This site asks a binder to cover exposed hydrophobic side chains while accommodating the lysines and arginines around them. The target is a response regulator receiver domain-containing protein from Mucilaginibacter, possibly just one domain of it, and the binder is a helical minibinder of 93 residues. All structures and effects on binding described here are computed predictions, presumably reasonable but never measured.

Target sequence: MFRLLFIDDSKLDHIILDKLIAGIEGFKPVSHSYDGEDALKSLTDNPADCPDVIFLDIRMPRFDGWDFLEGFRDLYPALPVKPLLYVFSSSIDPTDRERALSYSYVTGFFSKPVSRPVLDLVLAACVERSKT

Starting binder: MSLEEALKRAKEAMRLVKELWKKKGLRPSEVDDALVEVFEKVDLSEEEIRYFAFFANFIKGKEPEDDEELDEVFDEVESMSVEEVEERLRRLQ

The two are predicted to dock like this:
């Protein structure tokens, strides 16, 4: 139904997502990237393969979610279909929410850990957008 | 399942993480491997997963540099009440 790409360097976060999302029909396929720079390059090389939804972790070594968002700014206008992009963070710094939401292509900001209610909210947002 | 029961189950899982870490002689930087292994073995409900993931991020966020620091962080996990965990989760939102 809706293609989801999860960008996070933590293997644990990926398997938690897989466990929670297994009971939800609506996200197929769920793709995993463990490196934000690789994910950005892949989307840049093949913009037609851009998913319907991107989940982006901020805190990643060497190339973090902020680096991804900066590079995505250049890519976003060229995408044939614009994804919903959600930032996930374990940060307690409230300025991280403000910063994330300052990017026009960021749809929302959620705290880690990912939860079933958040997944349900995101699916509802995907369904609502598909009606327009 | 009550929040108290979910927290208790998450703590039981974290005790398994600590035991696995010690059994394999893992370094503090390798605690994530123990977290993954235990998570794949235990069948946690959504609320239990929420607390497990919170504890996992708490441990990693402390950035322990040696076994003594990691052991202290596990003790801290064990001491947390539902009220304390929920307050910390609320602040993350």
């Amino acid at each position: 139904m809706f293609r989801l790409l999860f960008i996070d360097d933590s293997k644990l976060d990926h398997i938690i997502l897989d466990k929670l999302i297994a009971g939800i029909e609506g996200f197929k396929p769920v793709s995993h990237s463990y490196d934000g720079e690789d994910a950005l390059k892949s989307l840049t090389d093949n913009p037609a393969d851009c998913p319907d939804v991107i989940f982006l972790d901020i805190r990643m070594p060497r190339f973090d979610g902020w680096d991804f968002l900066e590079g995505f700014r250049d890519l976003y206008p060229a995408l044939p279909v614009k994804p919903l992009l959600y930032v996930f963070s374990s940060s307690i710094d409230p300025t991280d929410r403000e910063r994330a939401l300052s990017y026009s292509y960021v749809t929302g900001f959620f705290s880690k850990p990912v939860s079933r209610p958040v997944l349900d909210l995101v699916l509802a947002a995907c369904v609502e957008r598909s009606k327009t | 399942m009550s929040l108290e029961e979910a927290l208790k189950r998450a703590k039981e899982a974290m005790r398994l993480v600590k035991e696995l870490w010690k059994k394999k002689g893992l370094r503090p930087s390798e605690v994530d491997d123990a977290l993954v292994e235990v998570f794949e073995k235990v069948d946690l409900s959504e609320e239990e997963i929420r607390y497990f993931a919170f504890f996992a991020n708490f441990i990693k966020g402390k950035e322990p540099e040696d076994d003594e620091e990691l052991d202290e962080v596990f003790d801290e996990v064990e001491s947390m009440s539902v009220e304390e965990v929920e307050e910390r989760l609320r602040r993350l939102q």

On the target, L12, I15, I16 and L20 form a nonpolar helical surface flanked by K11 and K19, with a neighbouring stretch running from S111 through P113 to R116. The binder meets these with helices 2, 3 and 5. Each mutant is compared with the parent sequence, meaning the best design up to that point.

## Mutant 1: F39→H

Binder F39, in helix 2, lies against target L12, I15, I16 and K19. The F39→H variant is predicted to bind far less strongly than the parent sequence. No reliable placement on the target emerges. Histidine is smaller and more polar than phenylalanine, and likely suits this greasy surface poorly.

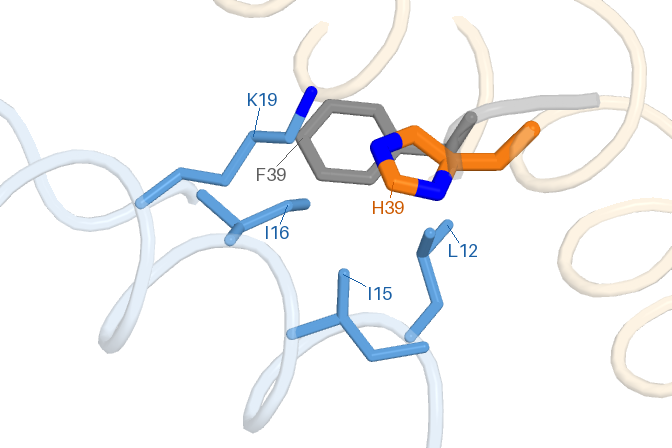
F39→H beside target L12, I15, I16 and K19, with the old side chain in gray, the new one in orange and target residues in blue. Each close-up shows one of several predicted models, with close polar atoms joined by dashes; the discussion ignores those that don't recur across predictions.

## Mutant 2: A56→W/L92→T

Binder A56, in helix 3, grazes target L12, while L92, in helix 5, rests on target I92 and makes a backbone hydrogen bond to S111. The binder bearing both edits is expected to engage the target far less tightly than the parent sequence does. W56 reaches target L12, but T92 keeps only a faint contact with S111, and binder E46 loses its salt bridge to target R116. Either the added bulk or the loss of leucine could be responsible.

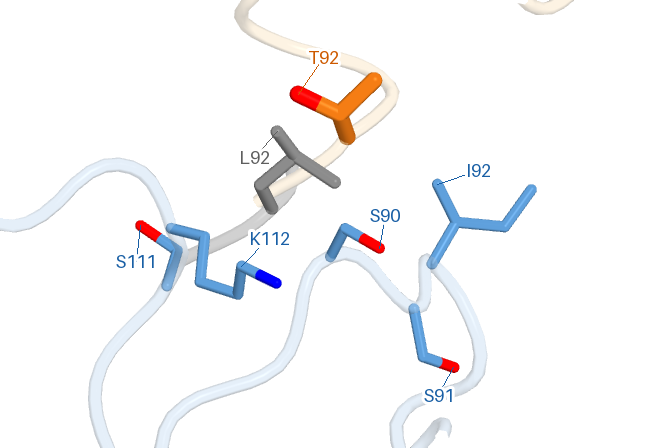
L92→T with target S90, S91, I92, S111 and K112.

## Mutant 3: F52→V/Q93→L

Binder F52, in helix 3, leans on target L12, and the terminal Q93 brushes target S111. Against the parent sequence, these edits are predicted to leave a much poorer binder. Neither new residue holds a steady contact, and the salt bridge from binder D43 to target K19 disappears. Valine may be too short to reach the target, though its effect is not isolated.

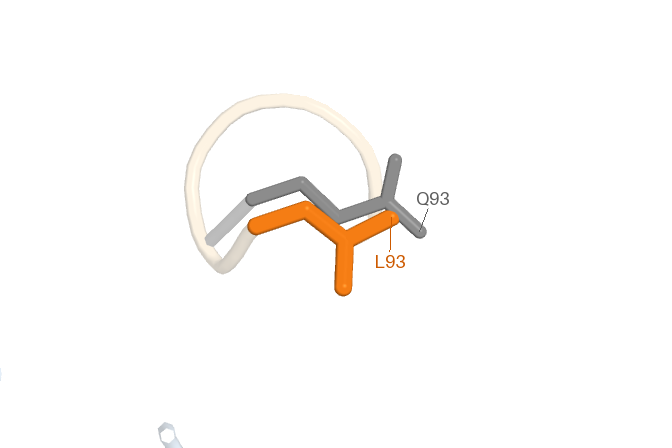
Q93→L, with the old binder laid onto the new pose and no target residue near enough to draw.

## Mutant 4: L35→G/L44→I

Binder L35, in helix 2, sits against target L12, and loop residue L44 skims target K19. The modelled complex holds about as tightly as that of the parent sequence, which is retained. G35 nearly lets go of target L12, but binder D32 now meets L12 and hydrogen-bonds to S10. Other contacts come and go, so the gains may offset the losses.

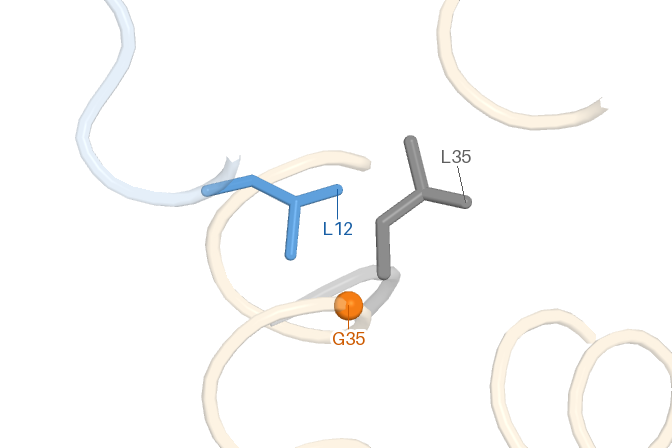
L35→G beside target L12.

## Mutant 5: N57→Q

Binder N57, in helix 3, only just reaches target D13, K112 and P113. Taken alone, N57→Q is predicted to tighten binding, and this mutant becomes the parent sequence. Q57 settles against target K112 and P113. Its extra methylene probably closes the gap while keeping a polar tip near the charged residues.

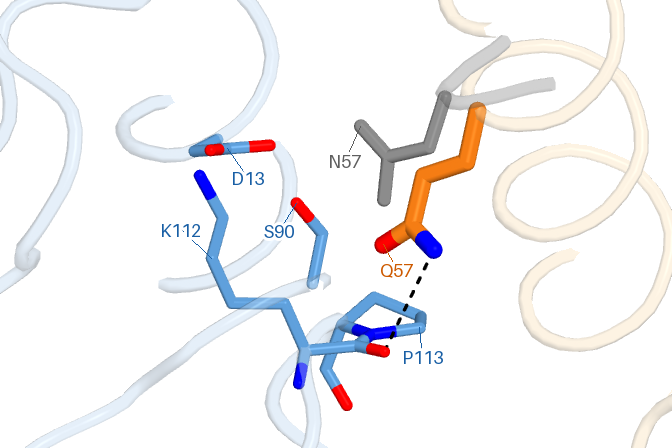
N57→Q with target D13, S90, K112 and P113.

## Mutant 6: L35→D

This edit puts a charge where binder L35 meets target L12. The L35→D variant is predicted to bind less strongly than the parent sequence. D35 still touches L12, and contacts shift elsewhere, including a new salt bridge from binder D33 to target K11. Since glycine appears tolerated here in mutant 4, the likely cost is stripping water from a carboxylate beside a nonpolar side chain.

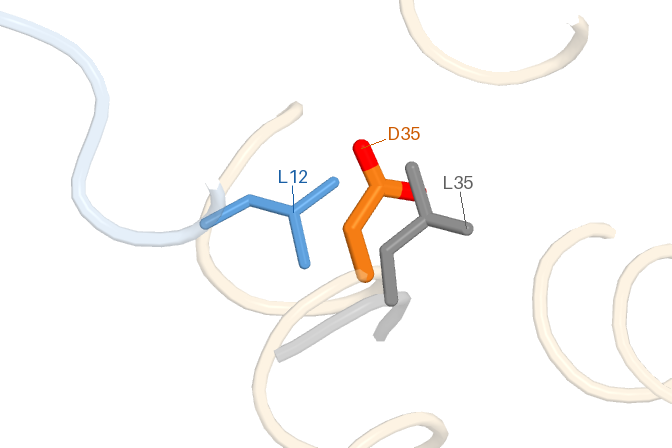
L35→D beside target L12.

## Mutant 7: F39→V/L44→M/E46→K/L92→F

Binder F39 covers the target's nonpolar helical surface, L44 grazes target K19, E46 pairs with target R116, and L92 makes a backbone hydrogen bond to target S111. The binder bearing these edits is predicted to engage the target less tightly than the parent sequence does. V39 misses target I16, M44 has no steady contact, and binder D43 loses its salt bridge, although F92 adds contact with target I92. K46 hydrogen-bonds to the target backbone at L20 and A22 but sits near the positive R116. Repulsion and reduced coverage are both plausible causes.

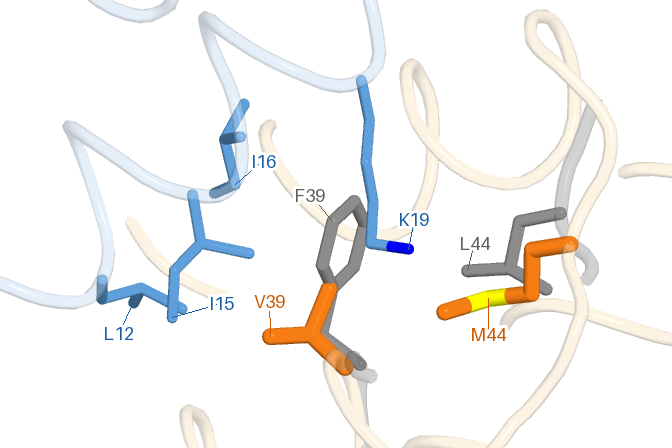
F39→V/L44→M with target L12, I15, I16 and K19.

## Mutant 8: F39→L/E40→L/A56→L/K60→Y

Binder F39 and E40 both contact target I15, with F39 also covering its neighbours, while A56 and K60 lightly touch target L12. Against the parent sequence, the combination is predicted to leave a much poorer binder. The complex has no dependable arrangement, so contacts cannot explain the result. Losing the phenyl ring at binder position 39 is one possible cause.

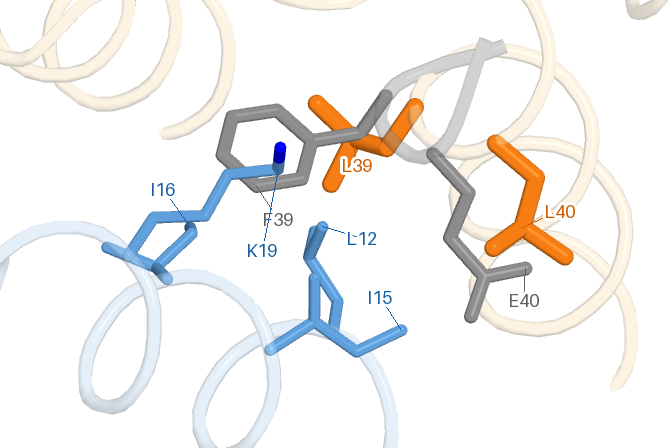
F39→L/E40→L with target L12, I15, I16 and K19.

## Mutant 9: E40→W/E46→R/F52→L/L92→R

Binder E40 meets target I15, E46 pairs with target R116, F52 skims target L12, and L92 hydrogen-bonds to target S111. The resulting complex is expected to hold far less tightly than that of the parent sequence. Its geometry is too uncertain to interpret. Removing acids and adding arginines plausibly works against this positively charged site, but no single edit can be blamed.

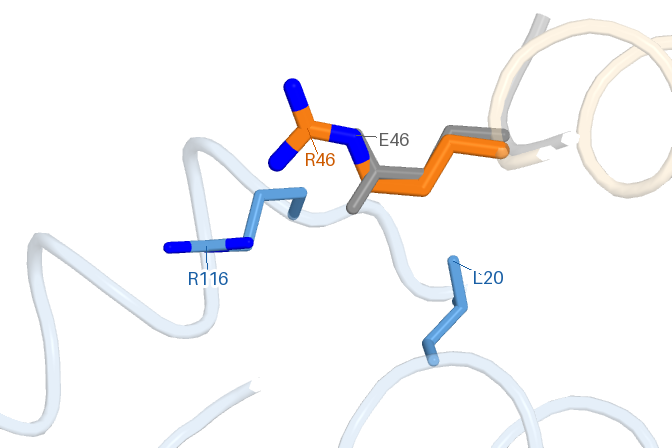
E46→R with target L20 and R116.

## Mutant 10: D32→S/A53→M/R91→A/Q93→R

Binder A53, in helix 3, rests on target P113. The other contacts are faint: binder D32 with target S10 to L12, R91 with target I92, and Q93 with target S111. This variant is computed to bind less tightly than the parent sequence. M53 extends to target L12 and I16, while S32 has no steady contact and binder I49 leaves target L20. Methionine may crowd a close fit, though the contacts do not settle the cause.

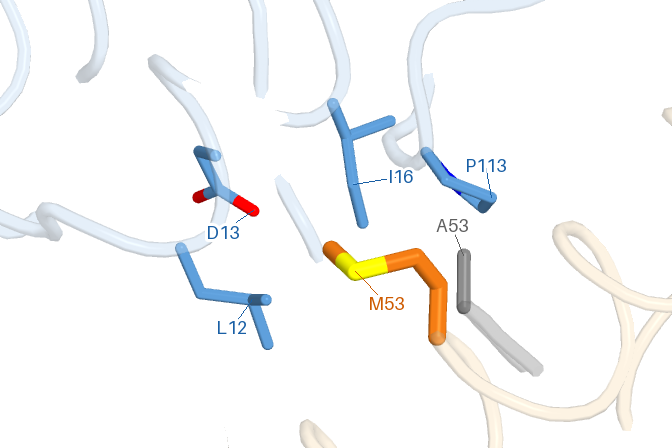
A53→M with target L12, D13, I16 and P113.

## Mutant 11: D32→W/L35→I/V36→Y/L92→T

In binder helix 2, D32 brushes target S10 to L12, L35 meets target L12, and V36 nestles against target K11, L12 and I15. Binder L92 hydrogen-bonds to target S111. This variant is expected to bind far less strongly than the parent sequence. No trustworthy binding geometry emerges. The large rings may obstruct helix 2, although L92→T, shared with mutant 2, is also a suspect.

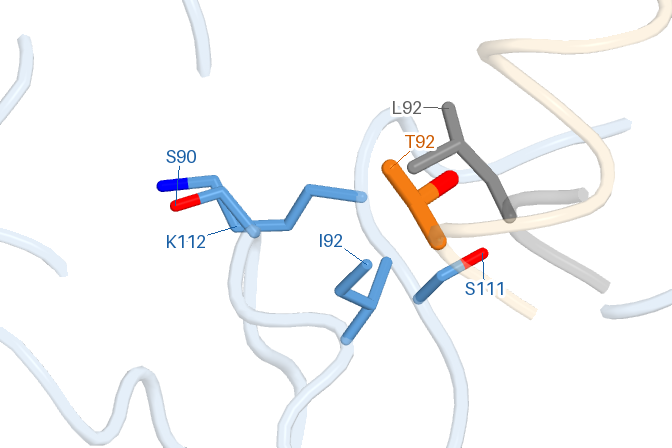
L92→T with target S90, I92, S111 and K112.

## Mutant 12: M1→P/Q57→M

Binder M1 has no steady target contact, and Q57 lies against target K112 and P113. The binder bearing both edits is predicted to engage the target more tightly, and it becomes the parent sequence. M57 keeps those contacts and adds target S90, while P1 stays out of the interface. The flexible, nonpolar methionine seems the likelier contributor, but neither edit is tested alone.

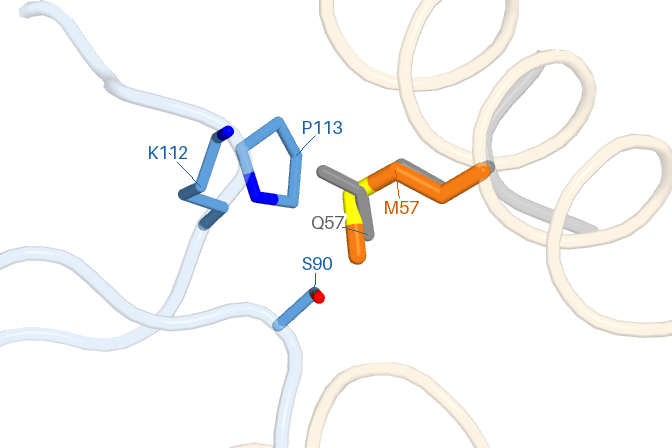
Q57→M with target S90, K112 and P113.

## Mutant 13: D32→Q/A53→E/G61→F/L92→E

Binder D32 grazes target S10 to L12, A53 sits on target P113, G61 has no steady partner, and L92 meets target I92 and S111. Against the parent sequence, these edits are predicted to leave a much poorer binder. New hydrogen bonds form from Q32 to target S10 and from E92 to the target backbone at S91 and I92. However, E53 lies against nonpolar target I16 and P113 and near the acidic D13. Burial and repulsion of that charge may outweigh the gains.

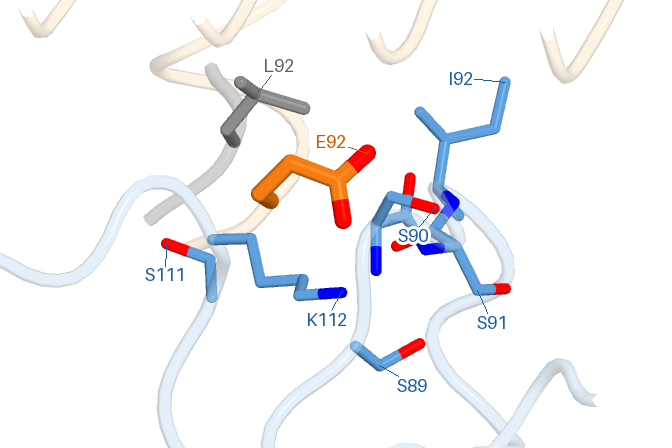
L92→E with target S89, S90, S91, I92, S111 and K112.

## Mutant 14: R50→Q

Binder R50, in helix 3, makes glancing contact with target P113. The R50→Q complex is computed to hold about as tightly as that of the parent sequence, so the edit is not kept. Q50 lightly touches target P113, V114 and S115, apparently trading one marginal interaction for another.

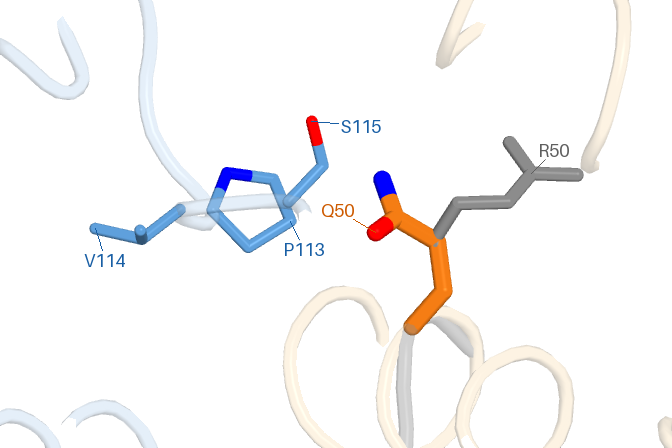
R50→Q with target P113, V114 and S115.

## Mutant 15: I49→T/R50→Q/M57→Q/K60→L

Along binder helix 3, I49 contacts target K19 and L20, and M57 contacts target S90, K112 and P113. Binder R50 skims target P113, and K60 skims target S10 and L12. Taken together, these edits are predicted to tighten binding, and all enter the parent sequence.

Q50 now hydrogen-bonds to the target backbone at V114 and R116 and rests on S115. T49 keeps its predecessor's partners, Q57 gives up target S90, and L60 remains peripheral. Binder E40 gains a salt bridge to target K11 and L44 a backbone hydrogen bond to target K19, while L92 loses its bond to target S111. Because R50→Q alone appears neutral, the benefit may come from a joint reseating of the helix.

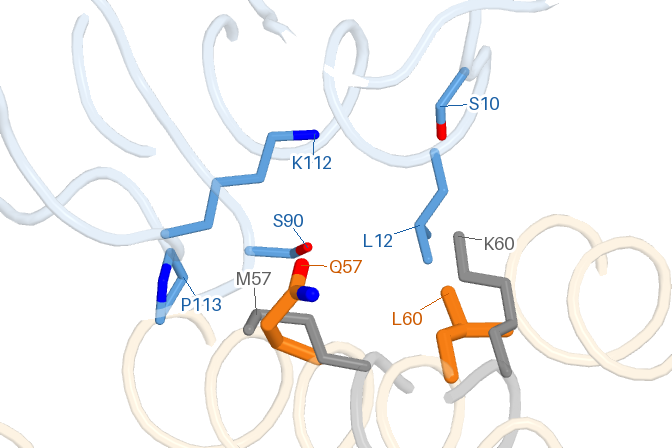
M57→Q/K60→L with target S10, L12, S90, K112 and P113.

## Mutant 16: D33→E/L44→F/Q50→G/Q57→H

Binder D33 has no steady partner, L44 hydrogen-bonds to target K19, Q50 bonds to target V114 and R116, and Q57 meets target K112 and P113. This variant is predicted to bind about as strongly as the parent sequence, which stays. G50 loses its contacts, F44 keeps the backbone bond, and H57 adds a hydrogen bond to target D13. Either the changes compensate, or the Q50 bonds matter less than they appear to.

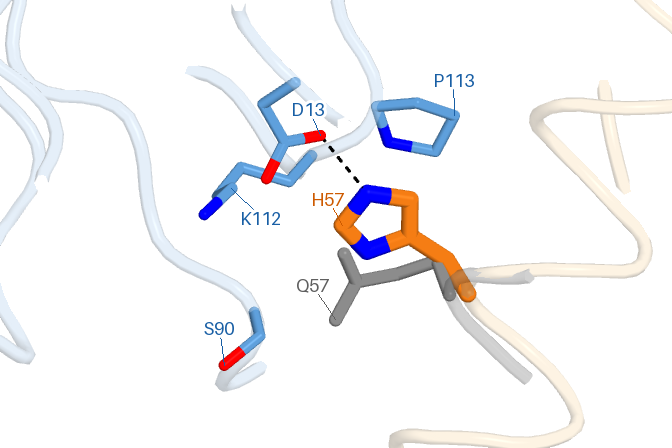
Q57→H with target D13, S90, K112 and P113.

## Mutant 17: F54→I

Binder F54, in helix 3, scarcely reaches target P113. The binder bearing F54→I is expected to engage the target more tightly than the parent sequence does, and the edit is kept. I54 remains marginal, but binder Q50 gains contact with target L20, and binder L92 with target P113. The effect is probably indirect, with the smaller side chain letting helices 3 and 5 settle onto the target.

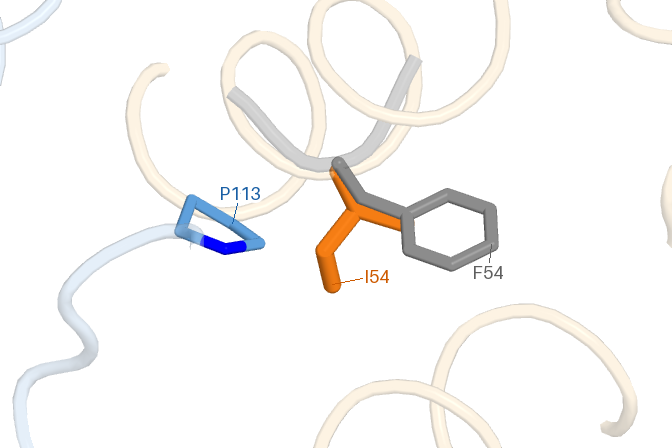
F54→I beside target P113.

## What the target wants

The best design is mutant 17, which carries M1→P/I49→T/R50→Q/F54→I/N57→Q/K60→L and is predicted to bind far better than the starting binder.

Final binder: PSLEEALKRAKEAMRLVKELWKKKGLRPSEVDDALVEVFEKVDLSEEETQYFAIFAQFILGKEPEDDEELDEVFDEVESMSVEEVEERLRRLQ

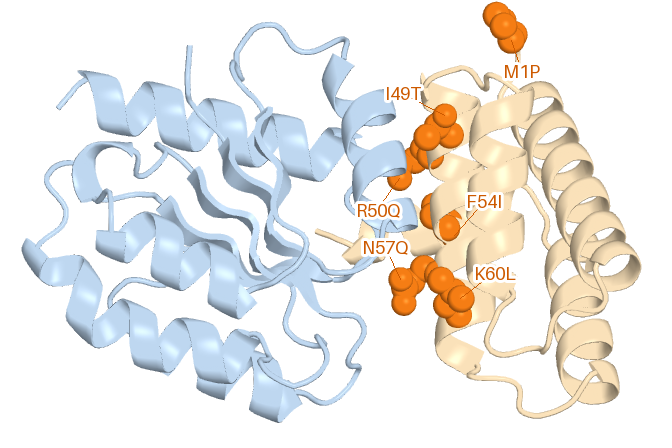
The final complex, with the target in pale blue, the binder in pale orange and side chains that differ from the start as orange spheres.

The predictions favor a nonpolar centre, with binder L35, V36 and F39 covering target L12, I15 and I16, and the small A53 fitting against target I16 and P113. Every mutant that replaces binder F39, F52, A53 or L92 fares worse, although only F39 is changed alone. Around this centre the best design places acids, pairing binder E40, D43, E46 and E63 with target K11, K19, R116 and R59, respectively.

Every predicted improvement involves binder helix 3. Position 57 suits an uncharged side chain long enough to reach target K112 and P113, such as glutamine or methionine, and position 54 does better with isoleucine than phenylalanine. Q50 can bond to the target backbone, but shows no benefit alone.

The predictions argue against histidine at binder position 39 and a carboxylate at 35. More tentatively, they disfavor bulk or negative charge at 53, bulk at 36 and 56, and positive charge at 46, facing target R116.